The target is a chemotaxis protein from Weissella: MPKKKFITMQQYSVLLGGDIEAIEEAGNHVAPYFEKLDEAIKANRISELSDQEFLEIATEFENTVEVYQDVVEKLNRMSAPVRFIGAHKNIQQLFTAYTSATKMMADSLDTKTKQVELTAFKQSEKDQDVYLDKFFAQVRRIFTMGTK

The starting binder is a nanobody, numbered sequentially along its chain: QVQLVESGGGVVQPGRSLRLSCAASGSTSRINYMGWYRQAPGKQRELVASINAVIGKPNYADSVKGRFTISRDNSKNTMYLQMNSLKPEDTAVYYCYALPRVPRFGISREGYNYWGQGTQVTVSS

Computed backbone of the complex, before any changes:
């Protein structure tokens, strides 16, 4: 097994940058599915989605949760440069919370009844927004400070 | 809402340089990508350069690699395109764009782009 006792900012930037790109790619992929459901919820027209469309949305949400869970595991295994140990722990915690919110949203979809548990859906939206904002703000700070 | 304002376009001779600026205002904390497209007369709009605003990673079209440099001033919410060794084929309207993060799932590719009004760059002998 490789030992990661020391990591340079350059090595860290490559690993963290890859994690950020994976997060952004997965979010970009699922966004049109989220938008279709959100529009249906706001219009009170979930019943107008076909069973196949609703199942596809739920499947894409679950696929996104899996990608985010993999990123959480990568963040947990990563070493950080000494000056960023605290910041790295903070982004671990923030993305874990964001992933949990994403799972709450995915779990709010009932494909057997084609219904959405709106309390959980709305709470998950709020939580996703807060934690993702804080996560990216801290990541931006790490990259800005790391290049100077 | 995000507003983008370009500046720095003009007329220059081949081999010279220009620096374009794109100032972003409004809800800018959610911008994850910024960049430049260009459109020459009779051609499709093409990507010139982009920067991941979160990690600072640039990307360049092959036609401009080594000549153009994209950068960002985090304190001013301003992106720059340094264009060196300009060629007549670089003549185009240059558009700044920004791709915001969708609050819940990251970046949407399909509907949340913001565009500037464009700035003309003309390279002529």
């Amino acid at each position: 097994m490789p030992k990661k006792k020391f990591i340079t900012m350059q090595q860290y930037s490559v690993l963290l940058g890859g994690d950020i790109e994976a997060i952004e790619e997965a979010g970009n992929h699922v966004a049109p599915y989220f938008e279709k459901l959100d529009e249906a919820i706001k219009a009170n027209r979930i019943s107008e989605l076909s069973d196949q469309e609703f199942l596809e949305i739920a499947t894409e949400f679950e696929n996104t949760v899996e990608v985010y869970q993999d990123v959480v595991e990568k963040l947990n295994r990563m070493s950080a440069p000494v000056r960023f140990i605290g910041a790295h722990k903070n982004i671990q915690q923030l993305f874990t919370a964001y992933t949990s919110a994403t799972k709450m949203m995915a779990d709010s979809l009932d494909t057997k009844t084609k219904q959405v548990e709106l309390t959980a859906f709305k709470q998950s939206e709020k939580d996703q927004d807060v934690y993702l904002d804080k996560f990216f703000a801290q990541v931006r700070r790490i990259f800005t400070m790391g290049t100077k | 809402q995000v507003q983008l304002v370009e500046s720095g376009g003009g007329v220059v001779q081949p081999g010279r340089s220009l620096r374009l600026s794109c100032a972003a205002s409004g809800s800018t904390s959610r911008i994850n990508y910024m960049g430049w497209y260009r459109q020459a007369p009779g051609k499709q709009r093409e990507l010139v350069a982009s920067i991941n605003a979160v990690i600072g990673k640039p990307n360049y079209a092959d036609s401009v690699k080594g000549r153009f440099t994209i950068s960002r001033d985090n304190s001013k919410n301003t992106m720059y395109l340094q264009m060196n060794s300009l060629k007549p084929e670089d003549t185009a309207v240059y558009y700044c764009y920004a791709l915001p993060r969708v609050p819940r799932f990251g970046i949407s590719r399909e509907g949340y782009n913001y565009w500037g009004q464009g700035t003309q760059v003309t390279v002529s002998s």

Every structure here is computed, and the effect of each mutation is inferred from a prediction of the interface rather than measured.

The first variant, p.Val54Ile/p.Gly106Arg, ranks lower than the starting design, which remains the reference. In CDR2, Ile54 covers the same hydrophobic patch as valine did, the target's Ile20, Phe136 and Val139. In CDR3, Arg106 gains contact with target Phe34 and a salt bridge to Glu35, but the binder's Arg101 leaves target Leu132. That displacement may outweigh the gains, though neither mutation can be blamed individually.

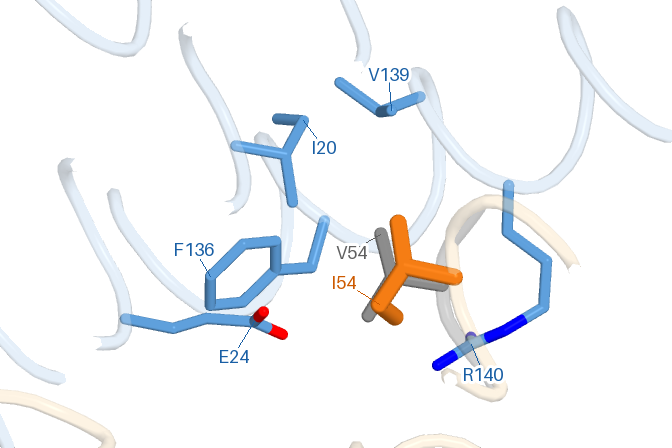
Position 54 in p.Val54Ile near Ile20, Phe136 and Val139, with the old side chain gray, the new one orange and target residues blue. Throughout, dashed lines are the polar contacts of just the one model drawn; the text goes by what most predictions agree on, which may be fewer bonds.

With p.Gly56Leu, predicted binding is improved, and this becomes the reference. The CDR2 glycine had no lasting contact, while leucine grazes the target's Phe143 and Thr147. A little extra hydrophobic coverage may help, but the contacts explain the gain poorly, since the binder's Pro103 and Phe105 lose some packing.

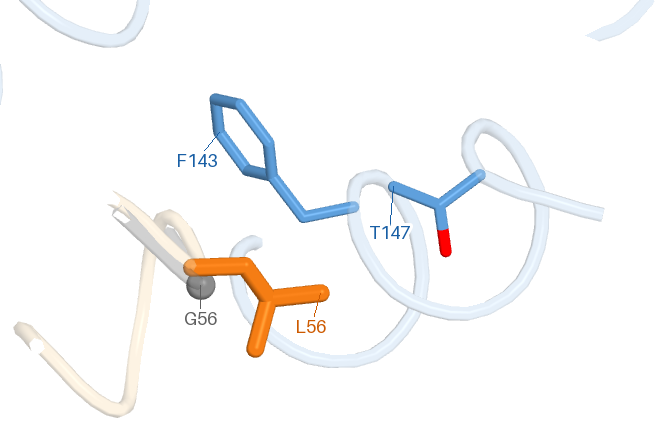
The p.Gly56Leu site beside target Phe143 and Thr147.

Next, p.Val54Ile/p.Val102Leu ranks higher, and both mutations are carried forward. Ile54 stays against the target's Phe136 and Val139 but gives up Arg140. In CDR3, Leu102 lightly touches target Ala31 as well as Glu35, which valine already brushed. The larger side chains may fit the surface more closely, though their contributions cannot be separated.

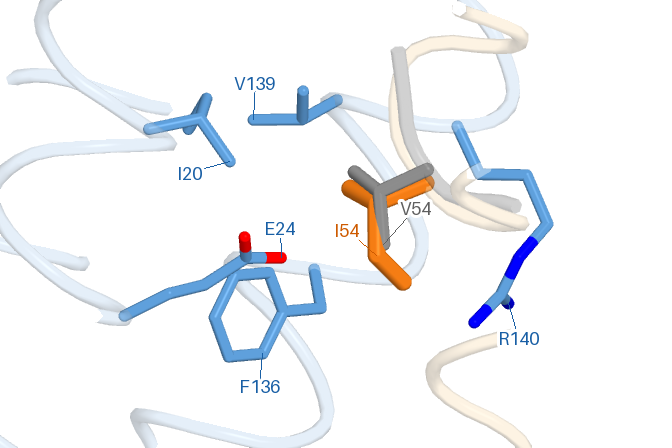
The p.Val54Ile substitution, shown with target Ile20, Phe136, Val139 and Arg140.

The p.Gly106Leu variant is expected to be a weaker binder. Glycine only skimmed the target, whereas leucine lies against its Glu24 and Phe136 and forms a backbone hydrogen bond with Asn28. However, the binder's Ile107 loses its own bond to Asn28, and Arg109 leaves target Pro32. As with arginine here, a side chain seems to gain contacts at the expense of the surrounding loop.

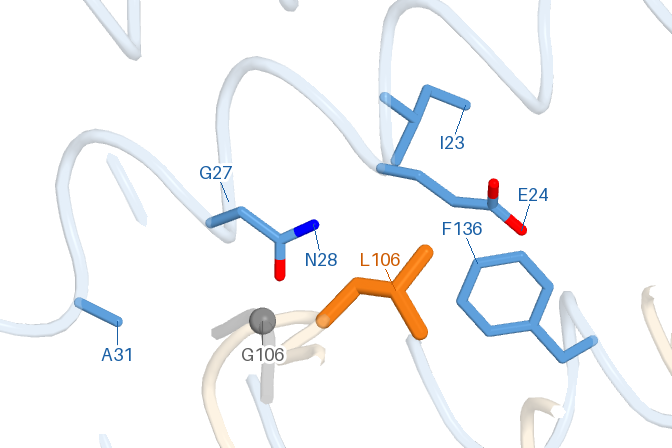
The p.Gly106Leu site among target Glu24, Gly27, Asn28 and Phe136.

Predicted binding is reduced by p.Leu56Ala/p.Ile107His. Alanine is too short to keep leucine's contact with target Phe143. His107 trades a backbone hydrogen bond to target Asn28 for contact with Ala31 and a bond to Glu35, while the binder's Arg101 again leaves Leu132. Either mutation could be responsible.

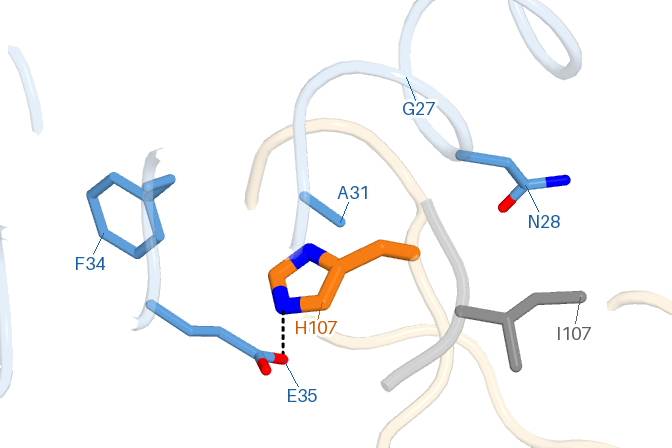
The p.Ile107His substitution near target Asn28, Ala31 and Glu35.

The p.Ile55Trp variant ranks far lower. In CDR2, isoleucine nestles against the target's Gly17, Ile20, Glu21 and Phe143. With tryptophan, the model cannot place the binder with confidence, so there are no dependable new contacts to compare. The double ring is probably too bulky for this spot.

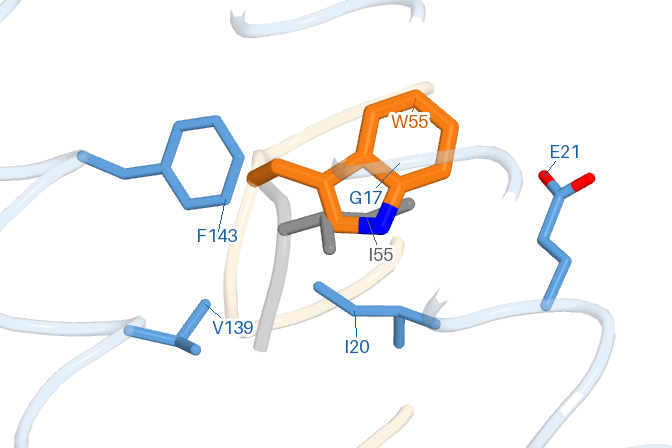
The p.Ile55Trp site with target Gly17, Ile20, Glu21 and Phe143.

In CDR1, p.Asn32Leu improves predicted binding and becomes the new reference. Asparagine formed a hydrogen bond with target Glu24, and leucine rests against that residue instead. The binder's Tyr33 gains a hydrogen bond to target Asn28, Ile54 reaches Ile20 and Leu102 settles onto Glu35, although Ser29 loses its backbone bond to Arg140. The benefit may come from better seating across all the loops.

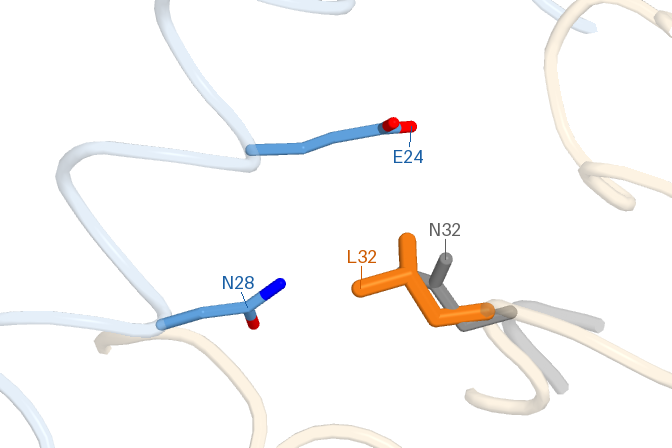
The p.Asn32Leu substitution beside target Glu24 and Asn28.

A much weaker binder is expected from p.Ala53Pro. Both alanine and proline make only glancing contact with target Arg140, yet the binder's Tyr33 and Ser108 lose their hydrogen bonds to Asn28 and Glu35. Proline restricts the backbone, so it may distort CDR2 and shift how the nanobody sits.

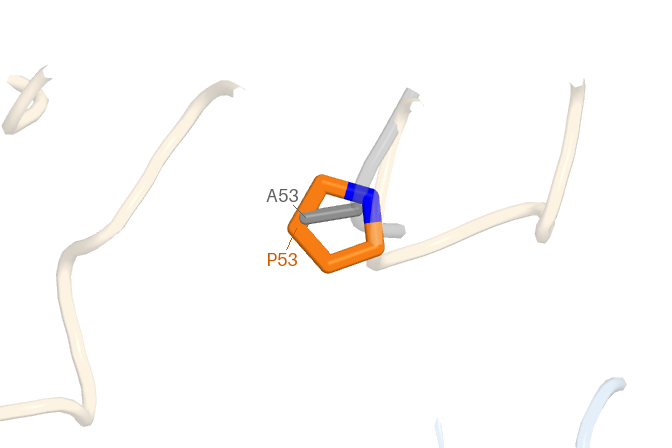
The p.Ala53Pro site, with no target residue near enough to be drawn.

With p.Arg30Asn, predicted binding is sharply reduced. This CDR1 arginine forms a salt bridge with target Asp133, which the shorter, neutral asparagine merely brushes. The binder's Arg72 also ends up near target Arg140, bringing positive charges together. The lost salt bridge is the likeliest cause.

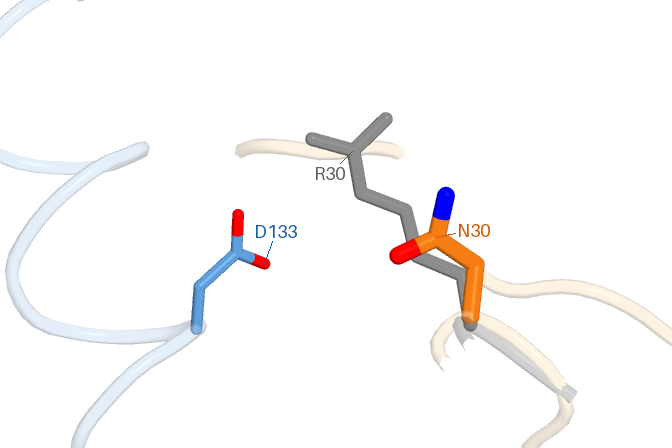
The p.Arg30Asn substitution opposite target Asp133.

The p.Leu56Phe/p.Arg101Gly variant also ranks far lower. Phe56 sits more firmly than leucine on the target's Phe143 and Thr144. Gly101, however, loses arginine's salt bridge to target Asp133 and its packing against Leu132 and Phe136. That loss looks the more damaging, but the pairing hides what Phe56 would do alone.

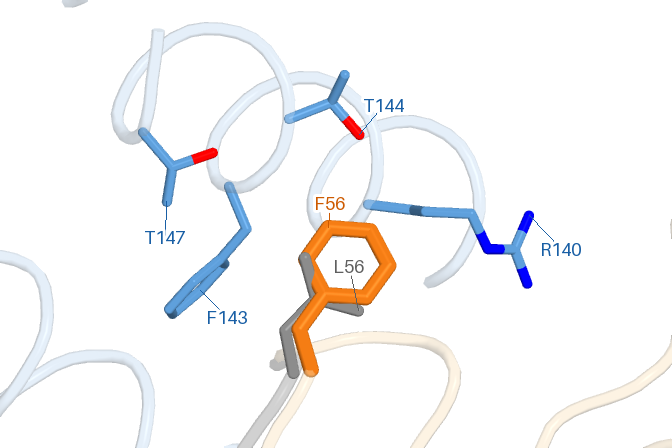
The p.Leu56Phe site near target Phe143, Thr144 and Thr147.

For p.Arg101Lys, predicted binding is greatly reduced. Lysine keeps the salt bridge to target Asp133 but no longer lies against Leu132 and Phe136, and the binder's Arg104 loses its salt bridge to Asp129. Charge alone appears insufficient, perhaps because arginine's broad, flat end also covers the hydrophobic surface.

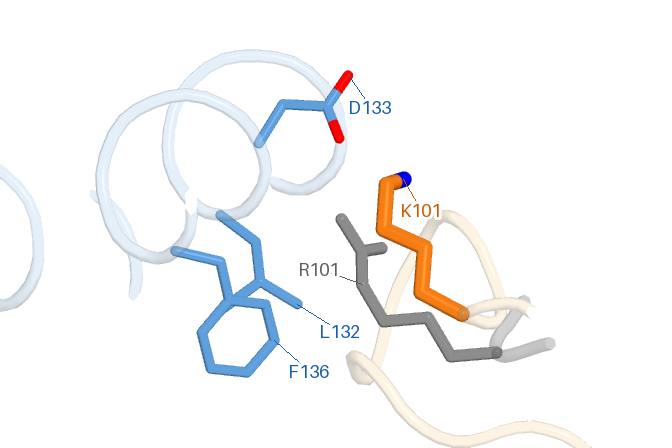
The p.Arg101Lys substitution with target Leu132, Asp133 and Phe136.

The pair p.Arg30Lys/p.Gly106Asn is expected to bind much more weakly. Lys30 is still positive but fails to hold the salt bridge with target Asp133. Asn106 contacts target Phe136 in place of glycine's backbone hydrogen bond with Gly27. Both positions have fared poorly when mutated alone, so both may contribute.

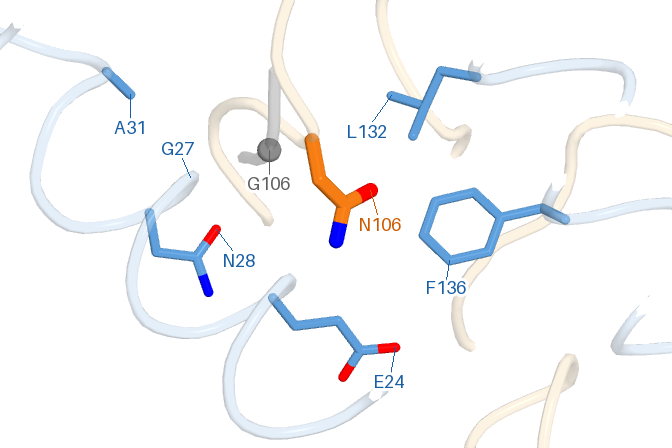
The p.Gly106Asn site near target Gly27, Asn28 and Phe136.

With p.Phe105Val/p.Ser108Phe, the design ranks far lower. In CDR3, Phe105 fills a largely hydrophobic site formed by the target's Val30, Ala31, Phe34, Thr102 and Met105, and valine reaches only Phe34 and Met105. Phe108 gives up serine's hydrogen bond to target Glu35 for faint contact with Asn28 and Ala31. Either the underfilled site or the missing bond could explain the drop.

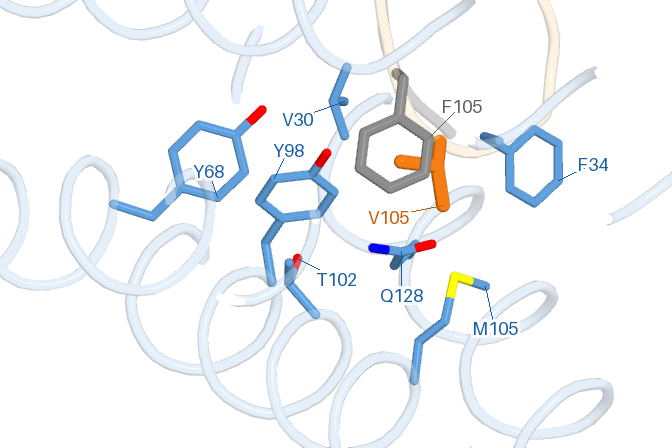
The p.Phe105Val substitution among target Val30, Phe34, Thr102 and Met105.

Predicted binding is essentially unchanged by p.Ser29Asn, and the reference keeps its serine. This CDR1 residue only skims target Arg140, and asparagine adds a similarly light touch on Asp133. The position seems to contribute little with either side chain.

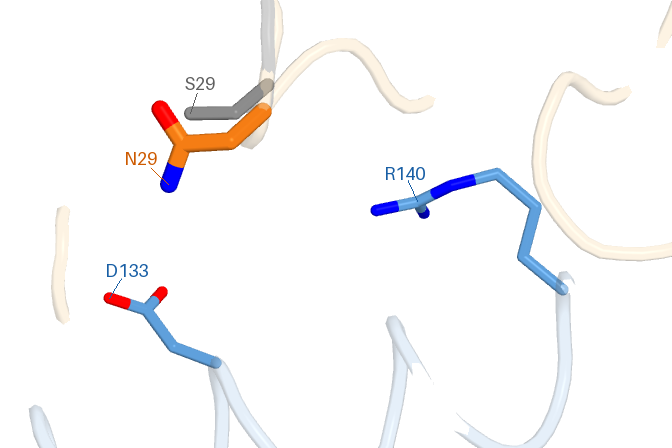
The p.Ser29Asn site near target Asp133 and Arg140.

The p.Arg30Met/p.Tyr112Trp variant is expected to be a far weaker binder. Methionine is long but uncharged, and it loses the salt bridge to target Asp133 without finding another partner. Position 112 in CDR3 has no stable target contact before or after. The earlier results point toward the loss of Arg30, although an indirect effect of Trp112 remains possible.

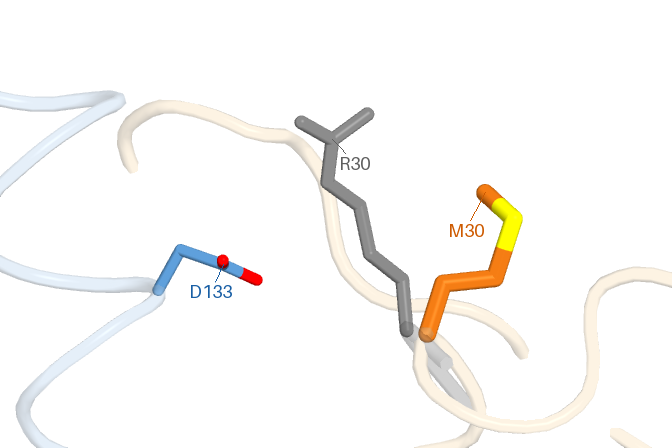
The p.Arg30Met substitution opposite target Asp133.

With p.Phe105Tyr, predicted binding is about the same, so the reference stands. Tyrosine keeps the contacts with target Val30, Ala31, Phe34 and Met105, exchanges Thr102 for Gly27, and adds hydrogen bonds involving Tyr98 and Gln128. The shared aromatic ring probably does the work, as the extra bonds bring no clear gain.

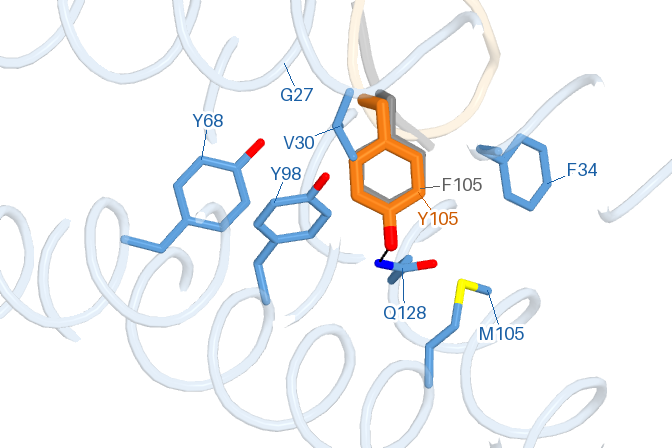
The p.Phe105Tyr site among target Val30, Phe34, Tyr98, Met105 and Gln128.

The p.Arg101Phe variant ranks lower. Phenylalanine preserves the packing against target Leu132 and Phe136 but cannot form a salt bridge with Asp133. The penalty is milder than with lysine, which kept the bridge and lost that packing. This suggests that both roles matter, and that hydrophobic contact may matter more.

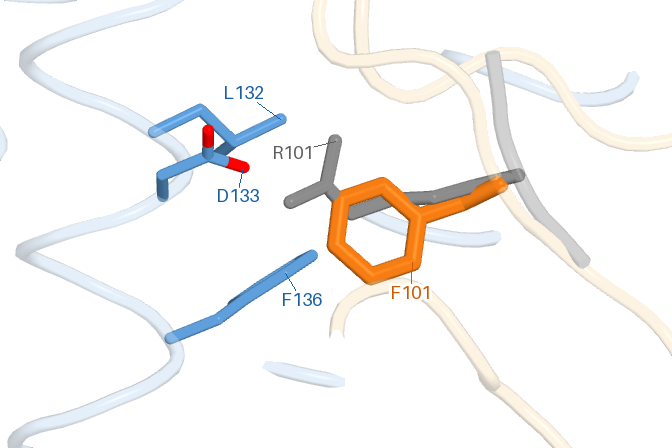
The p.Arg101Phe substitution with target Leu132, Asp133 and Phe136.

The best design is p.Asn32Leu/p.Val54Ile/p.Gly56Leu/p.Val102Leu, which ranks far higher than the start and has a confidently predicted interface: QVQLVESGGGVVQPGRSLRLSCAASGSTSRILYMGWYRQAPGKQRELVASINAIILKPNYADSVKGRFTISRDNSKNTMYLQMNSLKPEDTAVYYCYALPRLPRFGISREGYNYWGQGTQVTVSS

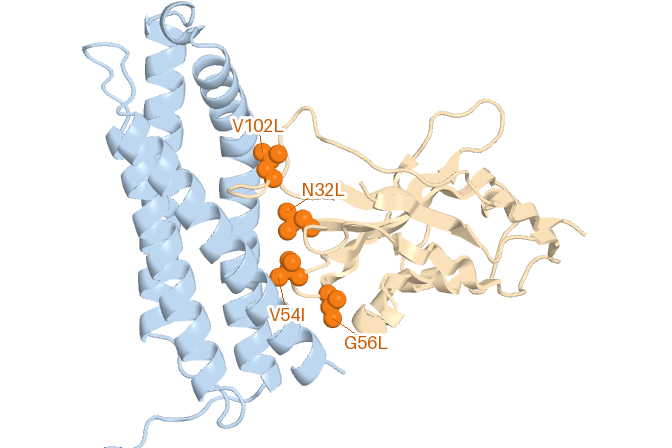
The final complex, with the target pale blue, the binder pale orange and the mutated side chains as orange spheres.

On this helical target surface, the predictions favor arginine at binder positions 30 and 101. Both pair with target Asp133, and Arg101 also covers Leu132 and Phe136. Position 105 suits an aromatic ring, phenylalanine or tyrosine, beside target Phe34 and Met105. Ile54 and Ile55 cover the hydrophobic patch around target Ile20, Phe136, Val139 and Phe143. Leucine is favored at 32 and 56, and at 102 in combination with Ile54.

The best model also retains polar contacts that were never tested alone: binder Tyr33 and Asn52 with target Glu24, Lys57 with Glu21, Arg104 with Glu125 and Asp129, and Ser108 with Glu35. The predictions argue against replacing Gly106, putting proline at 53 or tryptophan at 55, and treating lysine as a stand-in for arginine. Overall, they favor modest hydrophobic additions that leave the existing salt bridges and loop shapes intact.